Q: The target is a lipoprotein with this sequence: MKHPLILLALGSTLALPALAESPKMMHGMAVDDHGMTLYTFDKDGKDTSTCAGPCADNWPPAVADSYDKASGDWGTITRSDGKKQWTHKGHPLYRWSMDKKPGDTNGEGFKGMWHTVKP

The starting design is a 90-residue minibinder: SPEAARSLIRQGREVAKTASPKTSKEMIKLIPQLEKLQKQLAAEAKKFAASKKGKAKIAAKADAIEDKMSVVMRKMFSLLMDVQFNPGNQ

A model of the two together, with the target as the first chain:
Amino acid sequence: MKHPLILLALGSTLALPALAESPKMMHGMAVDDHGMTLYTFDKDGKDTSTCAGPCADNWPPAVADSYDKASGDWGTITRSDGKKQWTHKGHPLYRWSMDKKPGDTNGEGFKGMWHTVKP
Amino acid sequence: SPEAARSLIRQGREVAKTASPKTSKEMIKLIPQLEKLQKQLAAEAKKFAASKKGKAKIAAKADAIEDKMSVVMRKMFSLLMDVQFNPGNQ
């Protein structure tokens, strides 16, 4: 009896590049991958964040993972501390530290400089 | 969140050391208001954890305290942003 060589396929998960969990539009508003509202800051420049230090403690950047890639209107920038941050049409995106749950928009209109993001 | 309030108190104390007299005076007034509300919120959280009944009432009171904290925190953050982005107006 001949013994055929059985090639066992090793269960390597082909890690398809994890599709970046970019922010998304949900009910006409930009939200992160947990459904938390995202905001822009009027003092920012195109692809440039000015919200650092105390500002960022209260408006945490929408952090992108190292594997996250720009797609469509969603881009990324590298902050001065080396962390990647999501952008929408070149505008850096943030959370509001006082929002408690998905759907909260408690940061909208703060000092006339912080805005939820519409399509 | 409790972390955000603690961070604001820390940031507020730092700013009060170096800001204009007007900004420092307003910040010094706001810090104890937020600290008092944090203590009240912590007390409600303990009641919630220990309660077998009436959790909905305790939660509603905690929510009201958080709403008051939000008002104070927004005022404190407004002062911090003025200092950070408008240093000539602090």

Where do they meet?

A: Everything said here about structures and binding comes from computation, not measurement. The binder lays its third helix across a hydrophobic patch that includes the target's F41, W96, M98, F110 and W114. Binder E66 and D82 form salt bridges with target K100 and K111 respectively, while binder R74 and Q84 hydrogen-bond to the target's backbone. From the first helix, Q11 rests against target P54.

Q: Binder R74 lies against target M98 and F110 and hydrogen-bonds to the backbone of N106. What does R74F do?

A: It is predicted to diminish binding, so the start remains the working design. No reliable pose emerges. Phenylalanine gives up both charge and side-chain hydrogen bonding, but whether either loss is responsible is unclear.

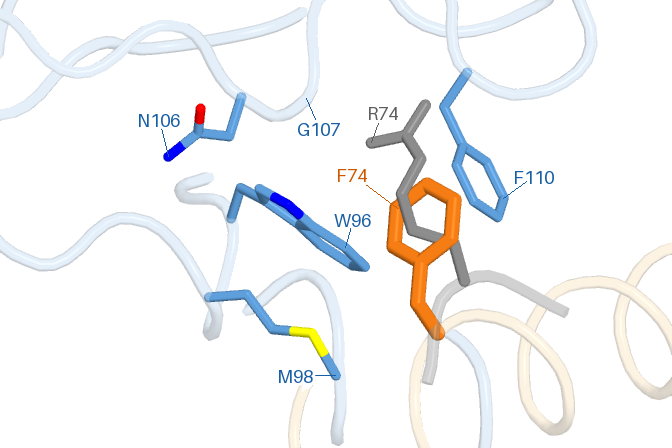
R74F is shown near target M98, N106 and F110, with the old side chain gray, the new one orange and target residues blue. Only one of the repeated predictions is pictured each time, with dashes for its possible hydrogen bonds; only those that persist from model to model count as bonds in the text.

Q: Binder F85 sits among target F41, K43, T50 and C55. How does F85Y fare?

A: This design is a poorer predicted binder and is set aside. Tyrosine still touches target F41, K43 and C55, and hydrogen-bonds to the backbone of T50. That bond may not repay the cost of taking a hydroxyl out of water and fitting it into a snug site.

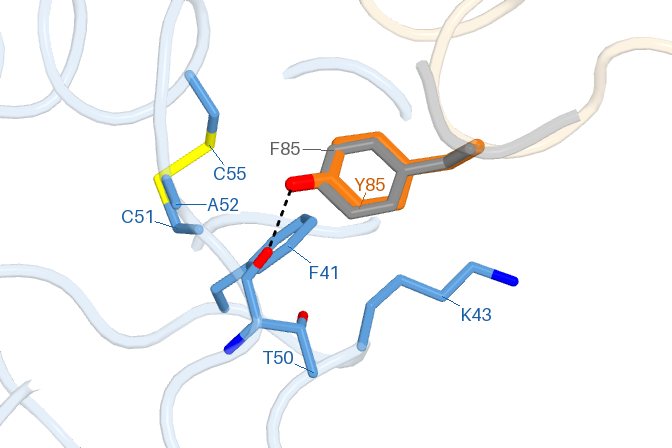
F85Y is shown with target F41, K43, T50 and C55.

Q: What about L80M, where the third-helix leucine only grazes target N58?

A: The change is predicted to be neutral and is not kept. Methionine reaches target P54, but that contact apparently adds little.

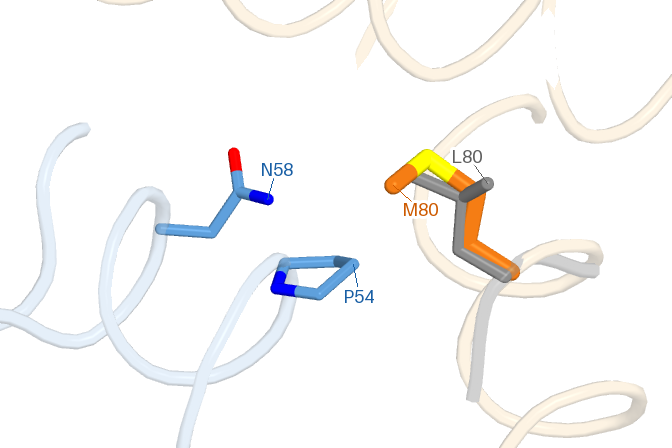
L80M is shown beside target P54 and N58.

Q: Suppose R74E and Q84I come together. The arginine contacts target M98, N106 and F110, and the glutamine hydrogen-bonds to the backbone of target A52.

A: The pair is predicted to be strongly deleterious and is dropped. The binder has no dependable placement. Reversing a charge or losing the bonds to the target's backbone could matter, but neither change can be singled out.

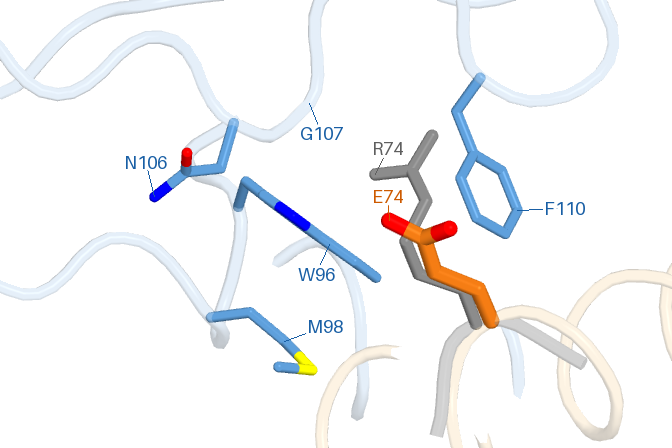
R74E is shown near target M98, N106 and F110.

Q: Binder S78 leans on target K111 and hydrogen-bonds to it. What happens with S78D?

A: Binding is predicted to diminish, so serine stays. Aspartate might be expected to pair with the lysine, but the pose is too uncertain to tell. Binder D82 already does so, and a second acid one helical turn away may be unfavorable.

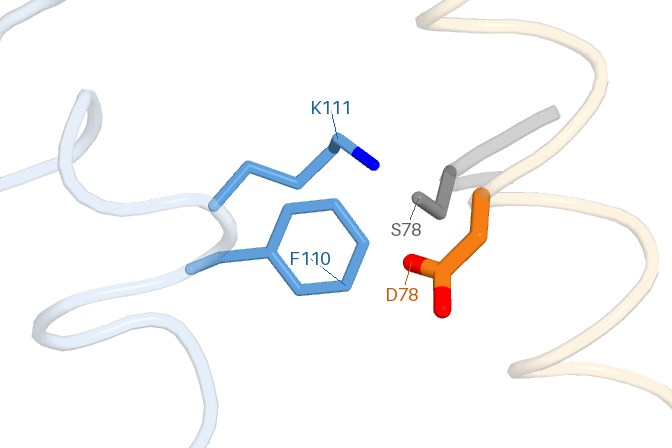
S78D is shown with target F110 and K111.

Q: And Q84R, replacing the glutamine that bonds to the backbone of target A52?

A: It gives a poorer predicted binder with no trustworthy pose, and is not kept. Arginine can donate hydrogen bonds too, but its length and charge may not suit this close approach to the backbone.

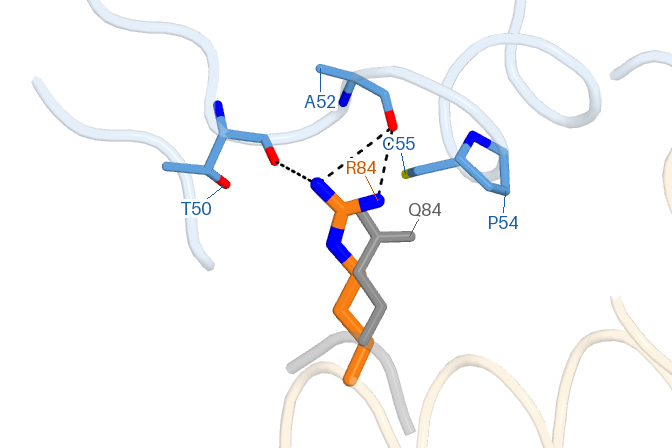
Q84R is shown near target A52, P54 and C55.

Q: What does F85L do to the ring's site among target F41, K43, T50 and C55?

A: It is predicted to diminish binding greatly, so phenylalanine stays. The new contacts cannot be read with confidence. Leucine is hydrophobic but smaller and not flat, which suggests that shape matters here.

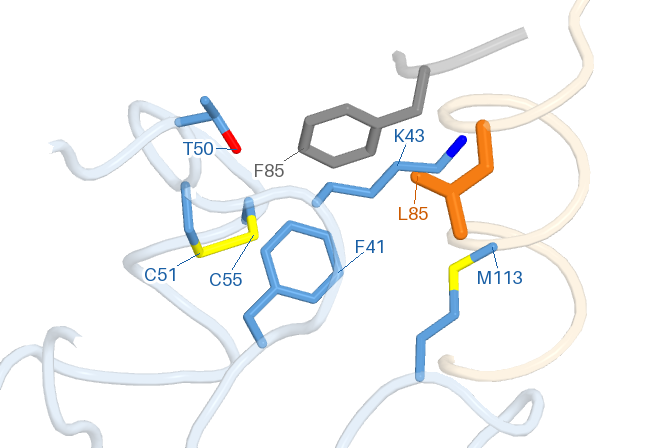
F85L is shown with target F41, K43, T50 and C55.

Q: How about L8I with F48A? Binder L8, in the first helix, brushes target N58, and F48, in the second, has no lasting target contact.

A: Together they are predicted to be neutral, and neither is carried forward. Neither new residue holds a target contact. Binder Q84 gains packing against target C55 while binder Q11 loses target P54, shifts that may offset each other.

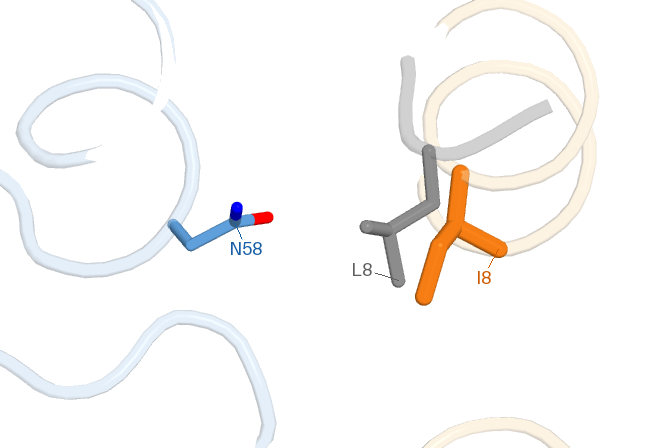
L8I is shown near target N58.

Q: Binder F77 lies mid-patch, against target N58, W59, W96 and F110. What comes of F77M?

A: It is predicted to boost binding greatly, and this becomes the working design. Methionine keeps target N58, W96 and F110 and trades W59 for M98. Its flexible, nonpolar chain probably follows this surface better than a rigid ring does.

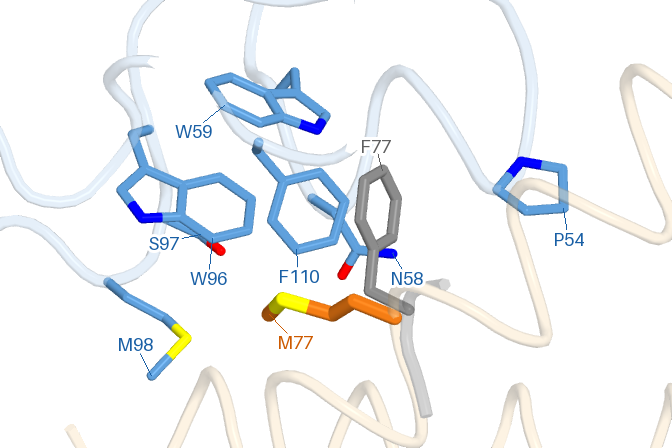
F77M is shown among target N58, W59, W96, M98 and F110.

Q: What about E3A with S70D? Binder E3, in the first helix, makes no stable target contact, and S70, in the third, just reaches target M98.

A: The combination is predicted to be neutral, leaving the working design as it is. Aspartate settles against target M98 and forms a salt bridge with K100. An exposed charge pair may gain little because water already solvates both partners well.

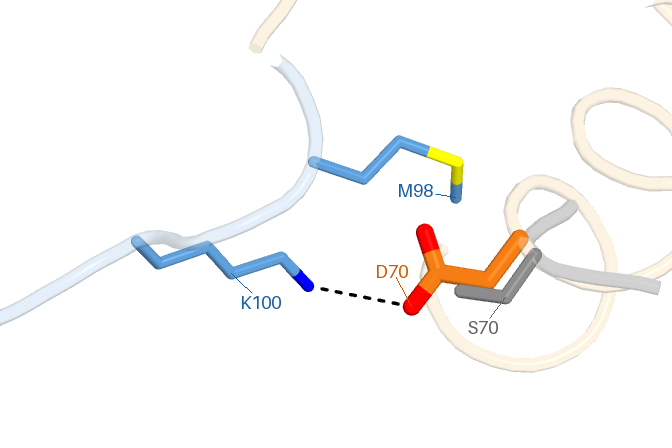
S70D is shown with target M98 and K100.

Q: And A4L with S70D? The first-helix alanine skims target S97, as the serine does target M98.

A: This pair is predicted to be beneficial, and both changes join the working design. Leucine rests against target S97, and aspartate again engages M98 and K100. Since the previous pairing is neutral, the larger leucine may supply the gain by filling space at the interface edge, though no design tests it alone.

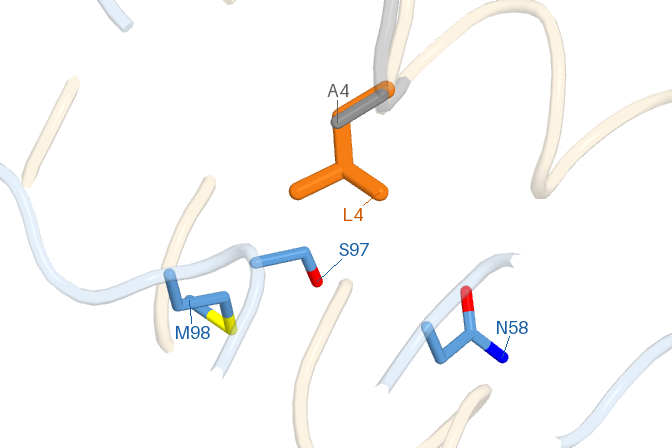
A4L is shown near target N58, S97 and M98, with the old binder laid onto the new pose.

Q: Binder M77 now touches target N58, W96 and M98, and binder M81 touches target F110, K111 and W114. What do M77K and M81F do together?

A: They make a far poorer predicted binder and are dropped. Lysine keeps the methionine's neighbors and hydrogen-bonds to target N58 and S97, while phenylalanine meets F41, F110, K111 and M113. The binder shifts, and its Q11 loses a hydrogen bond to target N58 as its F85 leaves target T50. Burying a charge is a plausible cause, but this design alone cannot separate the changes.

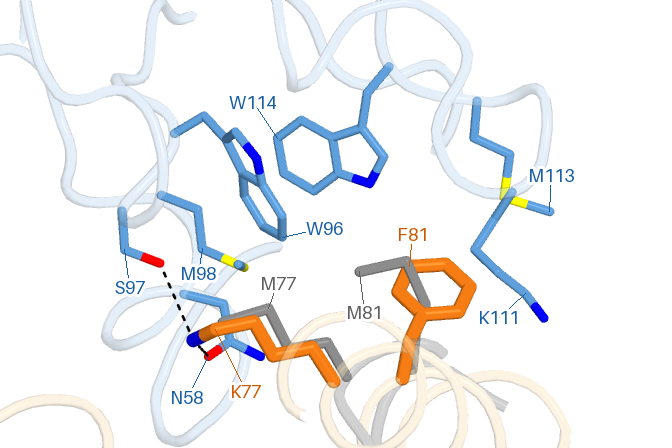
M77K and M81F are shown with target N58, W96, S97, M98, K111, M113 and W114.

Q: Consider R74Y with N86E. The arginine contacts target M98, F110 and the N106 backbone, and binder N86, in a loop, lightly touches target K43 and M113.

A: The predicted effect is neutral, and neither is kept. Tyrosine retains only target F110, and glutamate grazes K111 and M113. The bond to target N106 thus seems dispensable in this setting, although one change could be masking the other.

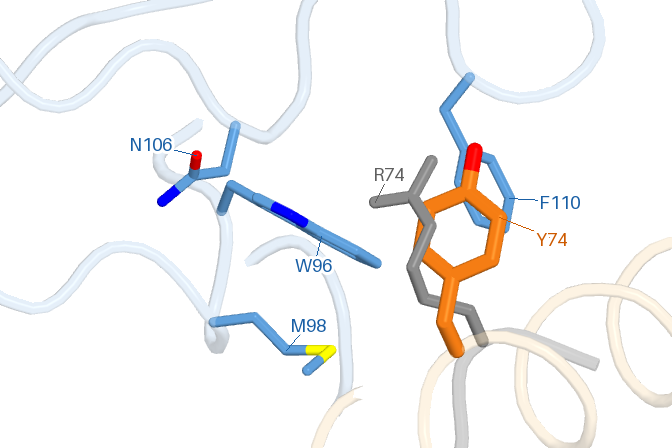
R74Y is shown near target M98, N106 and F110.

Q: What does M81F do by itself, replacing the methionine against target F110, K111 and W114?

A: It is predicted to be neutral, so methionine stays. The ring keeps target F110 and K111 and exchanges W114 for F41 and M113, while binder F85 loses target T50. This tolerance points to M77K, alone or in combination, as the source of the earlier pair's loss.

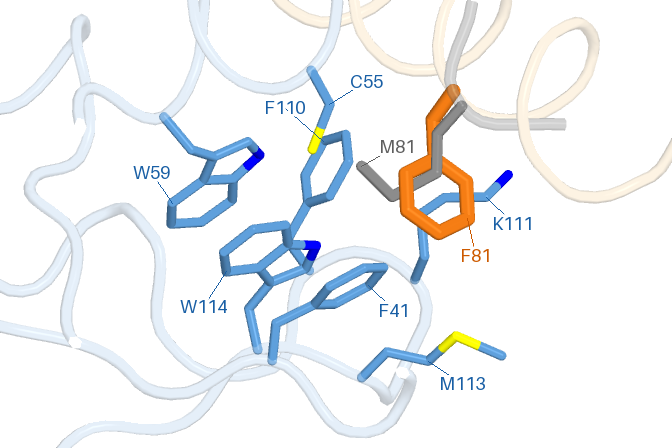
M81F is shown among target F41, F110, K111, M113 and W114.

Q: How does L80I fare, given the leucine's slight contact with target N58?

A: The result is a better predicted binder and becomes the working design. Isoleucine only brushes target P54 and N58, so the contacts do not explain the gain.

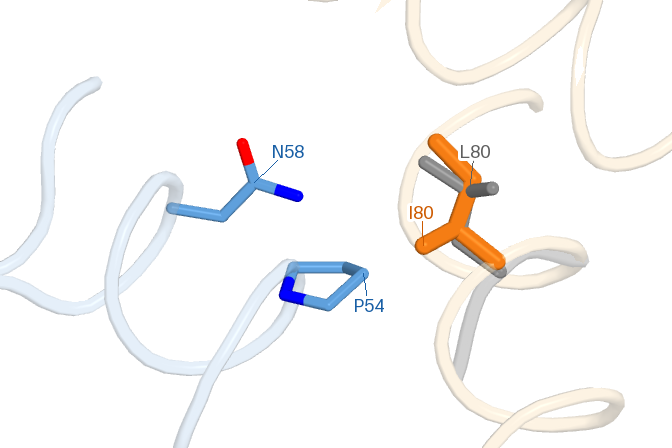
L80I is shown beside target P54 and N58.

Q: Binder Q84 now hydrogen-bonds to the backbone of target A52 and C55 and lies against P54 and C55. What about Q84F?

A: That change is predicted to be strongly deleterious and is not kept. The ring covers target A52, P54 and C55 but cannot make those bonds. Binder M81 moves off target F110 and K111 onto C55, and binder F85 loses target T50. Glutamine's bonds probably help hold this end of the helix in position.

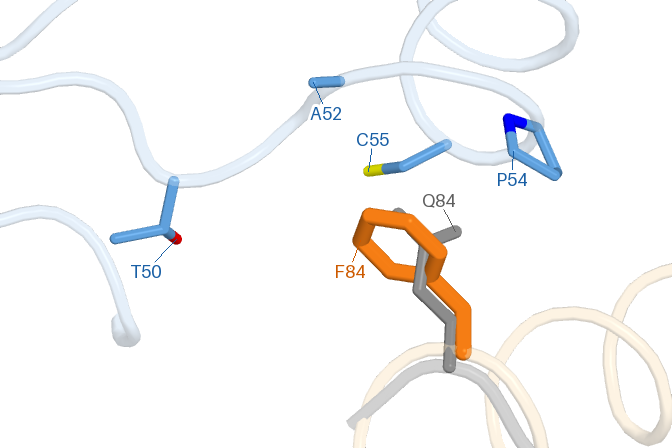
Q84F is shown with target A52, P54 and C55.

Q: And R74K with Q84A? The arginine engages target F110 and the N106 backbone, and the glutamine engages target A52, P54 and C55.

A: Binding is predicted to diminish sharply, so the working design stands. Lysine touches only target M98, alanine makes no lasting contact, and binder M81 trades target K111 for C55. Losing glutamine's bonds would fit the other results at position 84, but R74K may contribute.

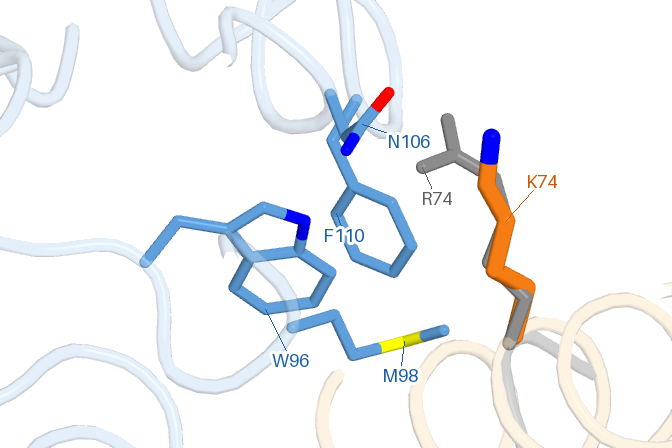
R74K is shown near target M98, N106 and F110.

Q: Which design is best overall?

A: The one carrying A4L, S70D, F77M and L80I, a far better predicted binder than the start, with a confidently modelled interface. Its sequence is: SPELARSLIRQGREVAKTASPKTSKEMIKLIPQLEKLQKQLAAEAKKFAASKKGKAKIAAKADAIEDKMDVVMRKMMSLIMDVQFNPGNQ

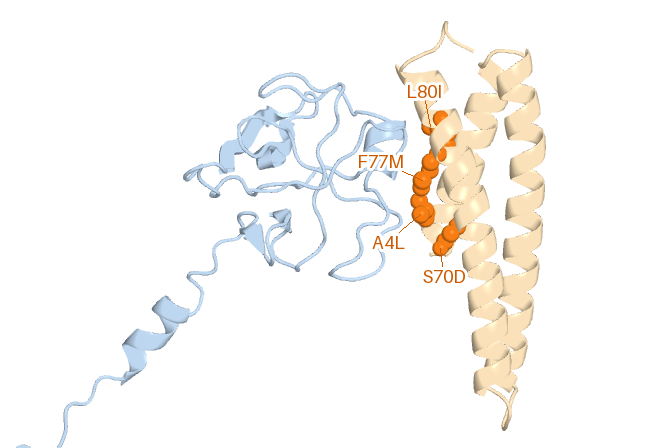
The whole final complex is shown with the target pale blue, the binder pale orange and the side chains that differ from the start as orange spheres.

Q: What does this target want from a binder?

A: The predictions favor a helix with a closely fitting nonpolar face. Binder M73 and M77 cover target M98, binder M81 lies against target F110 and W114, and binder F85 sits by target F41 and C55. Position 77 favors flexible methionine over phenylalanine, position 81 accepts either, and position 85 prefers phenylalanine to tyrosine or leucine. At the margins, isoleucine is favored at 80, as is leucine at 4 together with aspartate at 70.

Among the binder's polar residues, the predictions favor keeping Q84 for its bonds to the target backbone, and S78 beside target K111, which also pairs with the untested binder D82. Arginine is a sound choice at 74, though tyrosine is tolerated alongside N86E. They argue against lysine at 77, aspartate at 78 and replacing Q84 or F85, and against assuming that an added hydrogen bond or salt bridge makes a better predicted binder.